The starting design is a nanobody of 117 residues, and its target is the ATP synthase epsilon chain from Clostridia. All structures here are computed, and each change in binding is a model's prediction rather than a measurement. Numbering is sequential along each chain, with no antibody scheme.

Target: MGKLFHLSVLTPEHEFYSGEVDMLDMSASDGRLCVLADHAPTVVGLTEGEMSFRDSRGVLRWAAASDGFMTVTQDETVVMLQSAEWPEDIDRVRAERSERAAREALLQQQDRQSYLMNQAMLLRAMTRLRVSQHHRVNQ

Starting design: QVQLQESGGGLVQPGGSLRLSCAASGSDLVGSTVGWYRQAPGKQREPVAISNHAGGKAYAEPVKGRFTISRDNAQNKVYLQMNSLKPEDTAVYYCWLGKKGRKGRSWGQGTQVTVSS

Predicted complex (target, then binder):
């Protein structure tokens, strides 16, 4: 168990997580970003992807995280997202349908705006599917 | 326990400016992370800006270079300066405030910003 820092993960609807953790791994625009205790102060933009962190009991947790921001200070990290979902809250059947629909739409799209929108929908669906696979880790 | 009141919204023409204010009561801003969300008609709330207690700030891409978050700890207020406003900025703007280790967030009632010619 490494040194703990406080993590707050916020969405518009509620506080998704608040607690002490020893690591946080997020998707940022230039790749994966891992935050440990005593990480240098930083502010970074986040991209759609898997979020993971290890809580104070040593339990590794995963979630599907949208775009957003993260701010790191000496003893606190705050993540501000448009949305976040726990593995057990993801409807895998709906996510599979969304993936198929986005892939079909990408095959039919000719303009740039529709193409980018469907790519974002595909990335979200694939992220939700990958995260849903962690549902069984806590069993 | 913490109450937030947004103000400063209104109707402006494209290219105009507004300064939103968020007054906090029940807690001070020292050691707090503060931020703004917005919700356009028919859309989900989206993050706009965040400021940590050490001076770090981040902004959503559509507003970078146009919006500035700031705070006045002495007056217990958070601000969002919005310049070069566009019709796409039309939304209800909400502030929030969080402190280390406390559960719960206070969401204000919001303030309407309408950018229209």
């Amino acid at each position: 168990m490494g040194k703990l820092f406080h993590l707050s993960v916020l969405t518009p609807e509620h506080e998704f997580y608040s607690g002490e953790v020893d690591m946080l791994d997020m998707s940022a625009s230039d790749g994966r970003l891992c935050v440990l205790a005593d990480h240098a102060p930083t502010v970074v933009g986040l991209t759609e992807g898997e979020m993971s962190f290890r809580d104070s009991r040593g339990v590794l947790r995963w979630a599907a995280a949208s775009d957003g921001f993260m701010t790191v200070t000496q003893d606190e990290t705050v993540v501000m997202l448009q949305s976040a979902e726990w593995p057990e809250d993801i409807d895998r059947v709906r996510a599979e349908r969304s993936e198929r629909a986005a892939r079909e739409a990408l095959l039919q799209q000719q303009d740039r705006q529709s193409y980018l929108m469907n790519q974002a929908m595909l990335l979200r669906a694939m992220t939700r599917l990958r995260v849903s696979q962690h549902h069984r880790v806590n069993q | 326990q913490v109450q937030l009141q947004e103000s400063g919204g209104g109707l402006v023409q494209p290219g105009g400016s507004l300064r939103l204010s968020c007054a906090a009561s029940g807690s001070d801003l020292v050691g707090s992370t503060v931020g703004w969300y917005r919700q356009a008609p028919g859309k989900q709330r989206e993050p706009v800006a965040i400021s940590n207690h050490a001076g770090g700030k981040a902004y959503a891409e559509p507003v970078k270079g146009r919006f500035t978050i700031s705070r006045d700890n002495a007056q217990n207020k958070v601000y969002l300066q919005m310049n070069s406003l566009k019709p796409e900025d039309t939304a209800v703007y909400y502030c929030w405030l969080g402190k280390k280790g406390r559960k719960g967030r206070s969401w204000g009632q919001g303030t309407q910003v309408t950018v229209s010619s």

The nanobody lies across the target's strands. Its framework residues Tyr37, Arg45 and Trp107 gather around target Pro12, while its Pro47, Ile50 and Trp96 cover a hydrophobic patch formed by target Leu10, Phe69 and Met80. Along the edge, binder Thr33 hydrogen-bonds to target Glu76, binder Asn52 does the same with target Thr71, and binder Arg105 forms a salt bridge with target Glu15.

What does K100T do in CDR3? It is predicted to be deleterious. Lysine reaches target His6, Asp75 and Glu76, whereas threonine touches only His6, and binder Thr33 also loses its contacts. A long, positive side chain probably suits this acidic corner better, so the parent sequence stays.

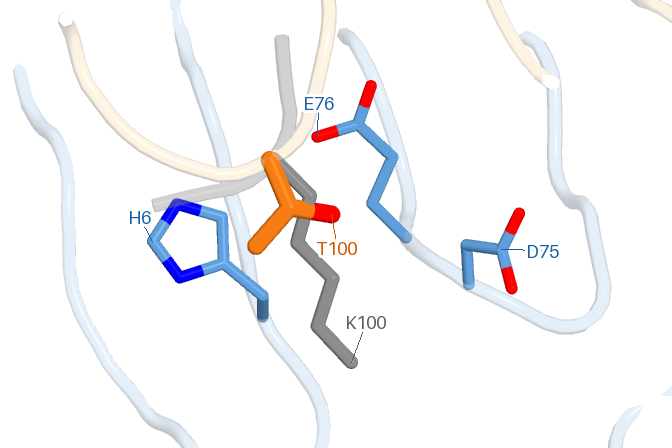
K100T beside target His6, Asp75 and Glu76, with the old side chain gray, the new one orange and target residues blue. Only one of the repeated predictions is pictured each time, with dashes for its possible hydrogen bonds; some don't hold up in repeat predictions, and the text doesn't count them.

How does I50S+G56D+G104S fare? Predicted binding is greatly reduced, and the design is dropped. The model cannot place it reliably, so there are no new contacts to read. Losing the isoleucine that covers target Phe69 and Met80 is a plausible cause, but the three replacements cannot be separated.

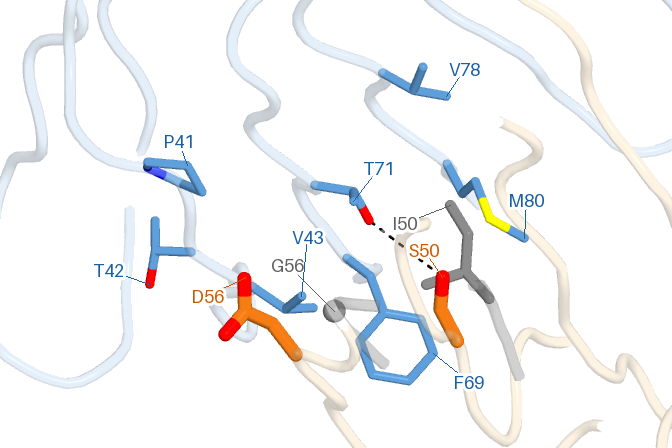
I50S and G56D, with target residues including Val43, Phe69 and Met80.

What about I50H, in CDR2? This replacement is predicted to be strongly deleterious and is not kept. Histidine still meets target Phe69 and Met80, and even adds a hydrogen bond to Thr71. However, binder Tyr37 and Thr33 lose their hydrogen bonds, suggesting that a polar ring on this hydrophobic patch unsettles the surrounding fit.

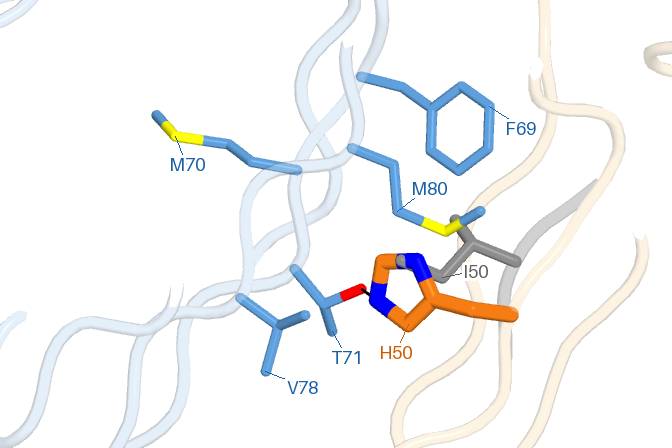
I50H among target Phe69, Met70, Thr71, Val78 and Met80.

What happens with H53F? Predicted binding is sharply reduced, leaving the parent sequence unchanged. Phenylalanine rests on target Thr73, which histidine only grazes, but binder Thr33 and Asn52 lose their hydrogen bonds to target Glu76 and Thr71. The extra packing seems a poor trade at this polar edge.

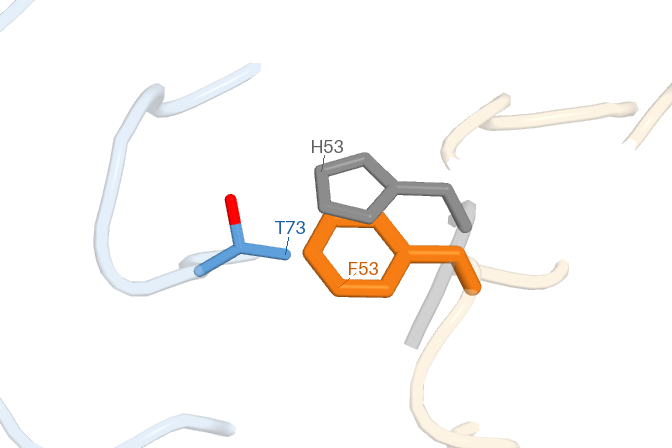
H53F next to target Thr73.

And N52F, one position earlier? It is predicted to be highly deleterious and is discarded. Asparagine fits against target Thr71 and Thr73, while the phenylalanine design yields no trustworthy binding arrangement. The ring may be too bulky, and it cannot supply the hydrogen bond to Thr71.

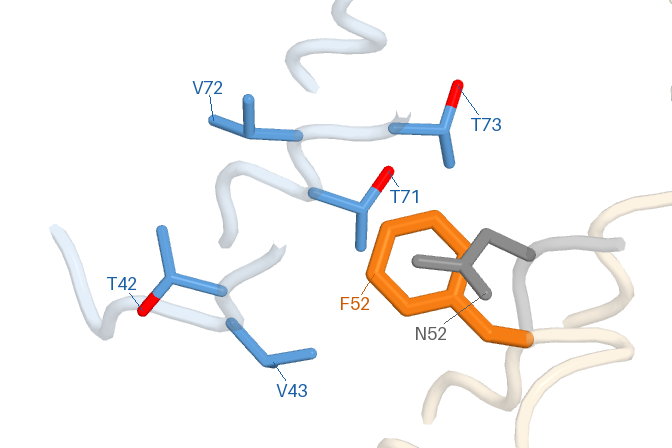
N52F near target Val43, Thr71 and Thr73.

How does I50V compare with the parent sequence? Predicted binding is reduced, so isoleucine stays. Valine retains target Phe69 and Met80 and touches Thr71, yet the hydrogen bonds from binder Thr33 and Asn52 disappear. The shorter side chain may alter how the nanobody seats itself, implying that size matters as well as hydrophobicity.

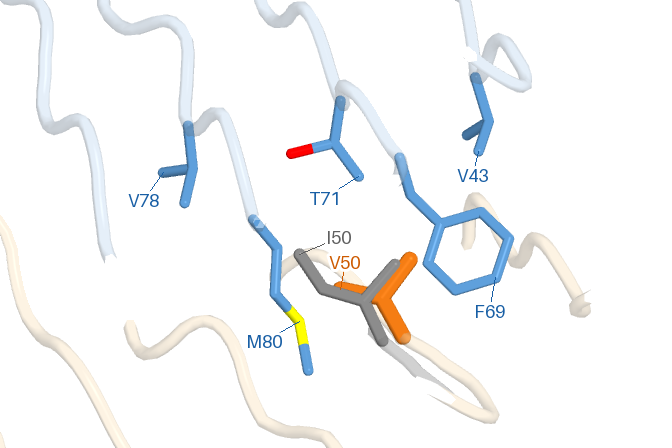
I50V with target Phe69, Thr71, Met80 and their neighbours.

What comes of G98Y in CDR3? It is predicted to be beneficial, and this design becomes the parent sequence. Glycine makes no lasting contact, whereas tyrosine lies on target Leu10 and Val78 and hydrogen-bonds to Ser8. A ring tipped with a hydroxyl suits such a mixed surface, apparently enough to outweigh losing binder Thr33's bond to target Glu76.

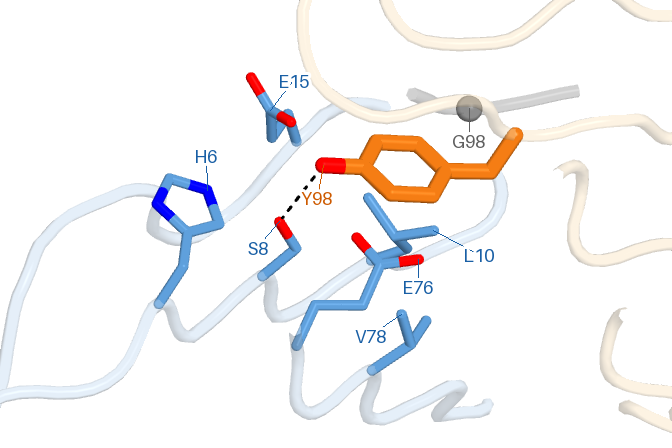
G98Y with target residues including Ser8, Leu10 and Val78.

What does R105L do on that background? Predicted binding is improved, and the replacement is carried forward. In the parent sequence, arginine touches target Leu10 and hydrogen-bonds to the backbone of Thr11, Pro12 and His14. Leucine keeps only the Leu10 contact, while binder Arg45 and Tyr98 gain hydrogen bonds to target Gln82 and Glu15, and some packing shifts elsewhere. A compact hydrophobic residue may fit better here, as burying a charge is costly.

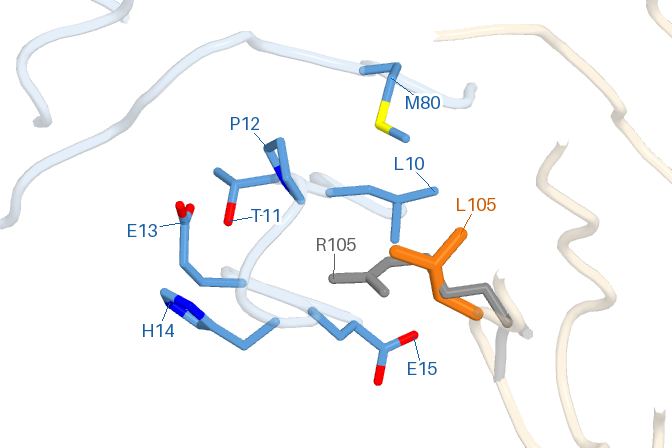
R105L beside the target stretch from Leu10 to Glu15, and Met80.

Does Y59W change anything in CDR2? The replacement is predicted to be deleterious and is left behind. Both rings merely brush target Phe69, so the contacts do not explain the loss.

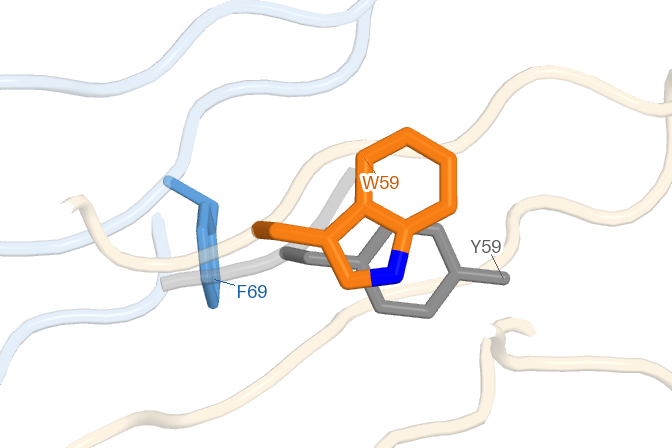
Y59W near target Phe69.

How does K100T behave in the present parent sequence? This time it is predicted to be neutral, and lysine stays. Here lysine packs only against target His6, a contact threonine preserves while adding a hydrogen bond to Glu76. The cost of a replacement seems to depend on what the old residue is doing in that particular background.

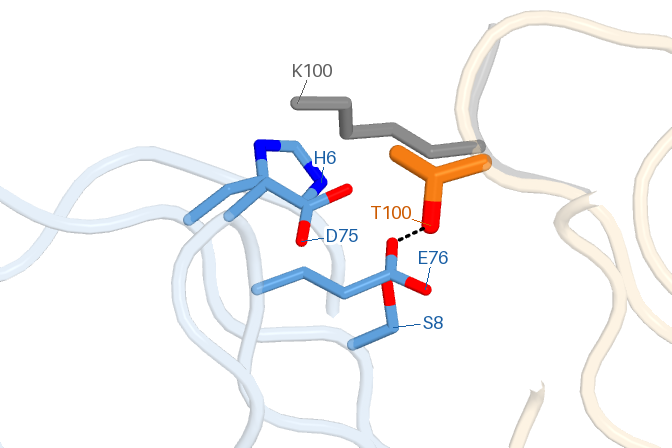
K100T with target His6, Ser8, Asp75 and Glu76.

What is the effect of T33N+H53K+A54L? Predicted binding is improved, and all three enter the parent sequence. Histidine at 53 hydrogen-bonds to target Asp75, whereas lysine forms salt bridges with both Asp75 and Glu76, still resting on Thr73. Leucine at 54 reaches target Pro41 and Thr73, where alanine makes little contact, and position 33 remains marginal. Charge pairing and added packing are both plausible contributors, though neither is tested alone.

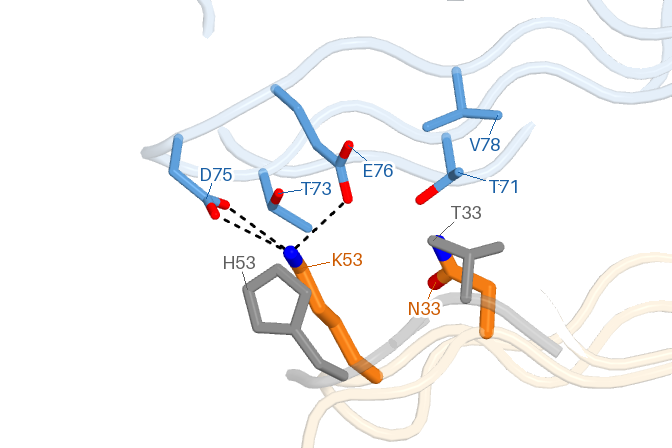
H53K and T33N with target Thr71, Thr73, Asp75, Glu76 and Val78.

Where does Y98M+K100R+K103R lead? Predicted binding is reduced by a wide margin, and the design is set aside. Methionine still covers target Leu10 and Val78 but cannot reproduce tyrosine's hydrogen bond to Ser8. Arginine at 100 gives up lysine's contacts with target His6, Asp75 and Glu76, while arginine at 103 gains a salt bridge to target Glu15. The losses at 98 and 100 are the likely causes, in unknown proportion.

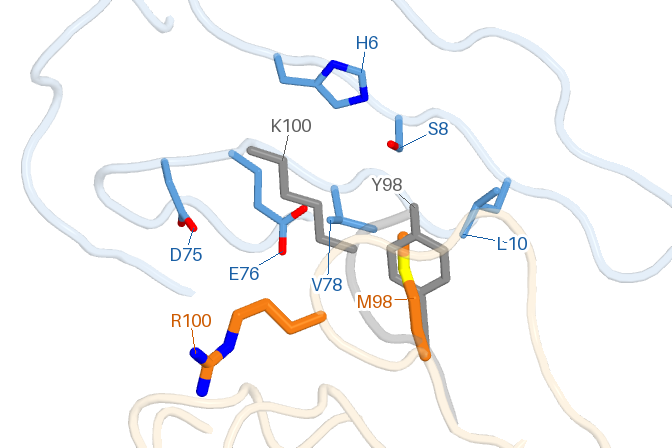
Y98M and K100R with target residues including His6, Ser8, Leu10 and Glu76.

What about K103R alone? Predicted binding is essentially unchanged, so the parent sequence stands. Arginine again pairs with target Glu15, which lysine only skims, but that bridge appears to add little, perhaps because water competes for it. This also points to the other two replacements as the source of the previous loss.

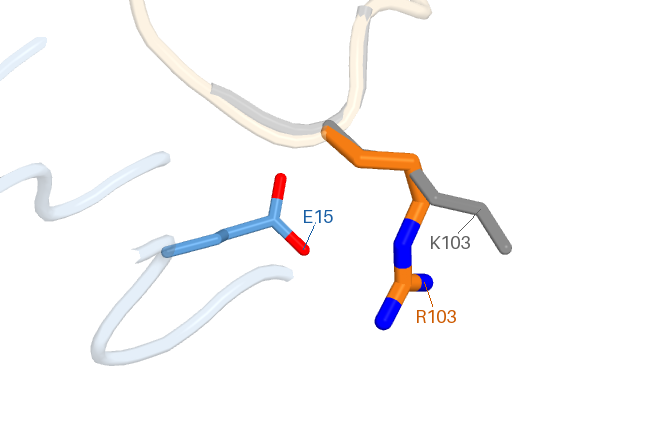
K103R beside target Glu15.

How does N52E turn out? It is predicted to be deleterious, and asparagine is retained. Glutamate packs against target Val43 and Thr71 but lacks asparagine's hydrogen bond to Thr71. Despite new bonds from binder Asn33 and Tyr98, binder Lys53 loses its bridge to target Glu76 and binder Leu54 leaves target Pro41. Together with N52F, this suggests a site suited to a small, neutral, polar residue.

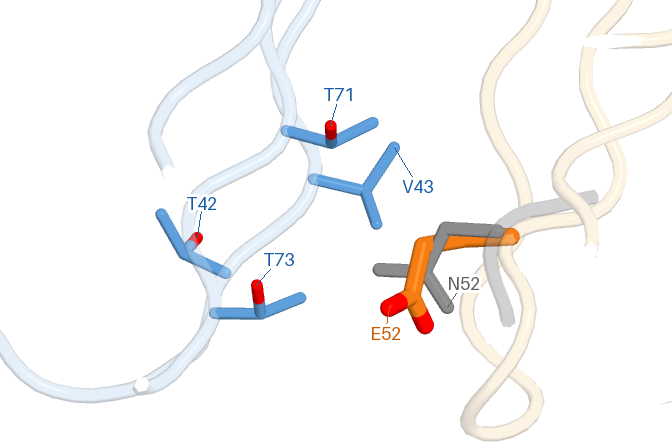
N52E near target Thr42, Val43, Thr71 and Thr73.

What follows from I50T+L54F+K57R? The combination is predicted to be strongly deleterious and is not adopted. Isoleucine at 50 spans target Val43, Phe69, Thr71 and Met80, of which threonine keeps only Phe69. Phenylalanine at 54 misses target Pro41, position 57 stays peripheral, and binder Asn52 loses its hydrogen bond. Earlier results make position 50 a likely contributor, though this design does not isolate it.

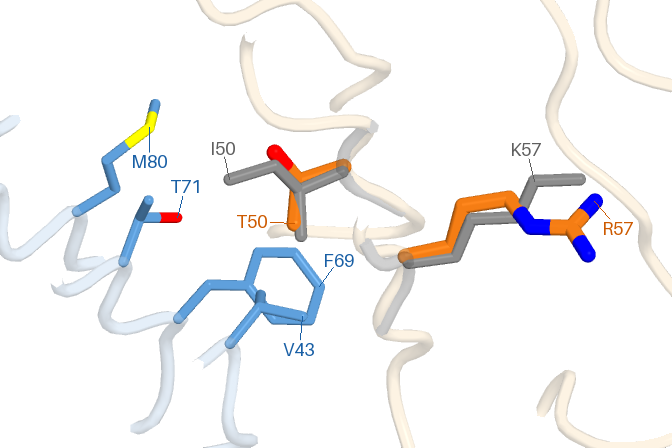
I50T and K57R with target Val43, Phe69, Thr71 and Met80.

The best design overall is T33N+H53K+A54L+G98Y+R105L. Its predicted binding is greatly improved over the start, and its interface is modelled with confidence.

Final design: QVQLQESGGGLVQPGGSLRLSCAASGSDLVGSNVGWYRQAPGKQREPVAISNKLGGKAYAEPVKGRFTISRDNAQNKVYLQMNSLKPEDTAVYYCWLYKKGRKGLSWGQGTQVTVSS

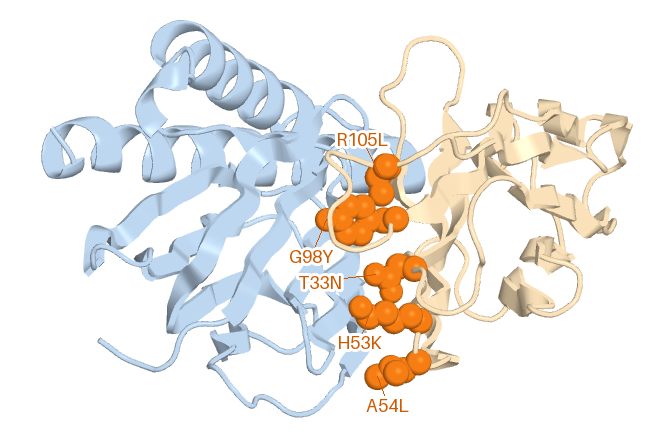
The final complex, with the target pale blue, the binder pale orange and the side chains that differ from the start as orange spheres.

What does this target want from a binder? The predictions favor hydrophobic cover for its central strands: isoleucine at binder position 50 over target Phe69 and Met80, leucine at 105 on target Leu10, and tyrosine at 98 joining target Leu10 and Val78 to Ser8. Binder Tyr37, Arg45, Pro47, Trp96 and Trp107 support this core around target Pro12, Phe69 and Met80, although none is varied here.

At the edge, the predictions favor asparagine at binder position 52 for target Thr71 and, as part of a combined change, lysine at 53 facing target Asp75 and Glu76 with leucine at 54 on target Pro41. The preference for binder Lys100 depends on the background. They argue against smaller or more polar residues at 50, phenylalanine at 52 or 53, glutamate at 52 and tryptophan at 59, and they give no clear reward for an added salt bridge to target Glu15.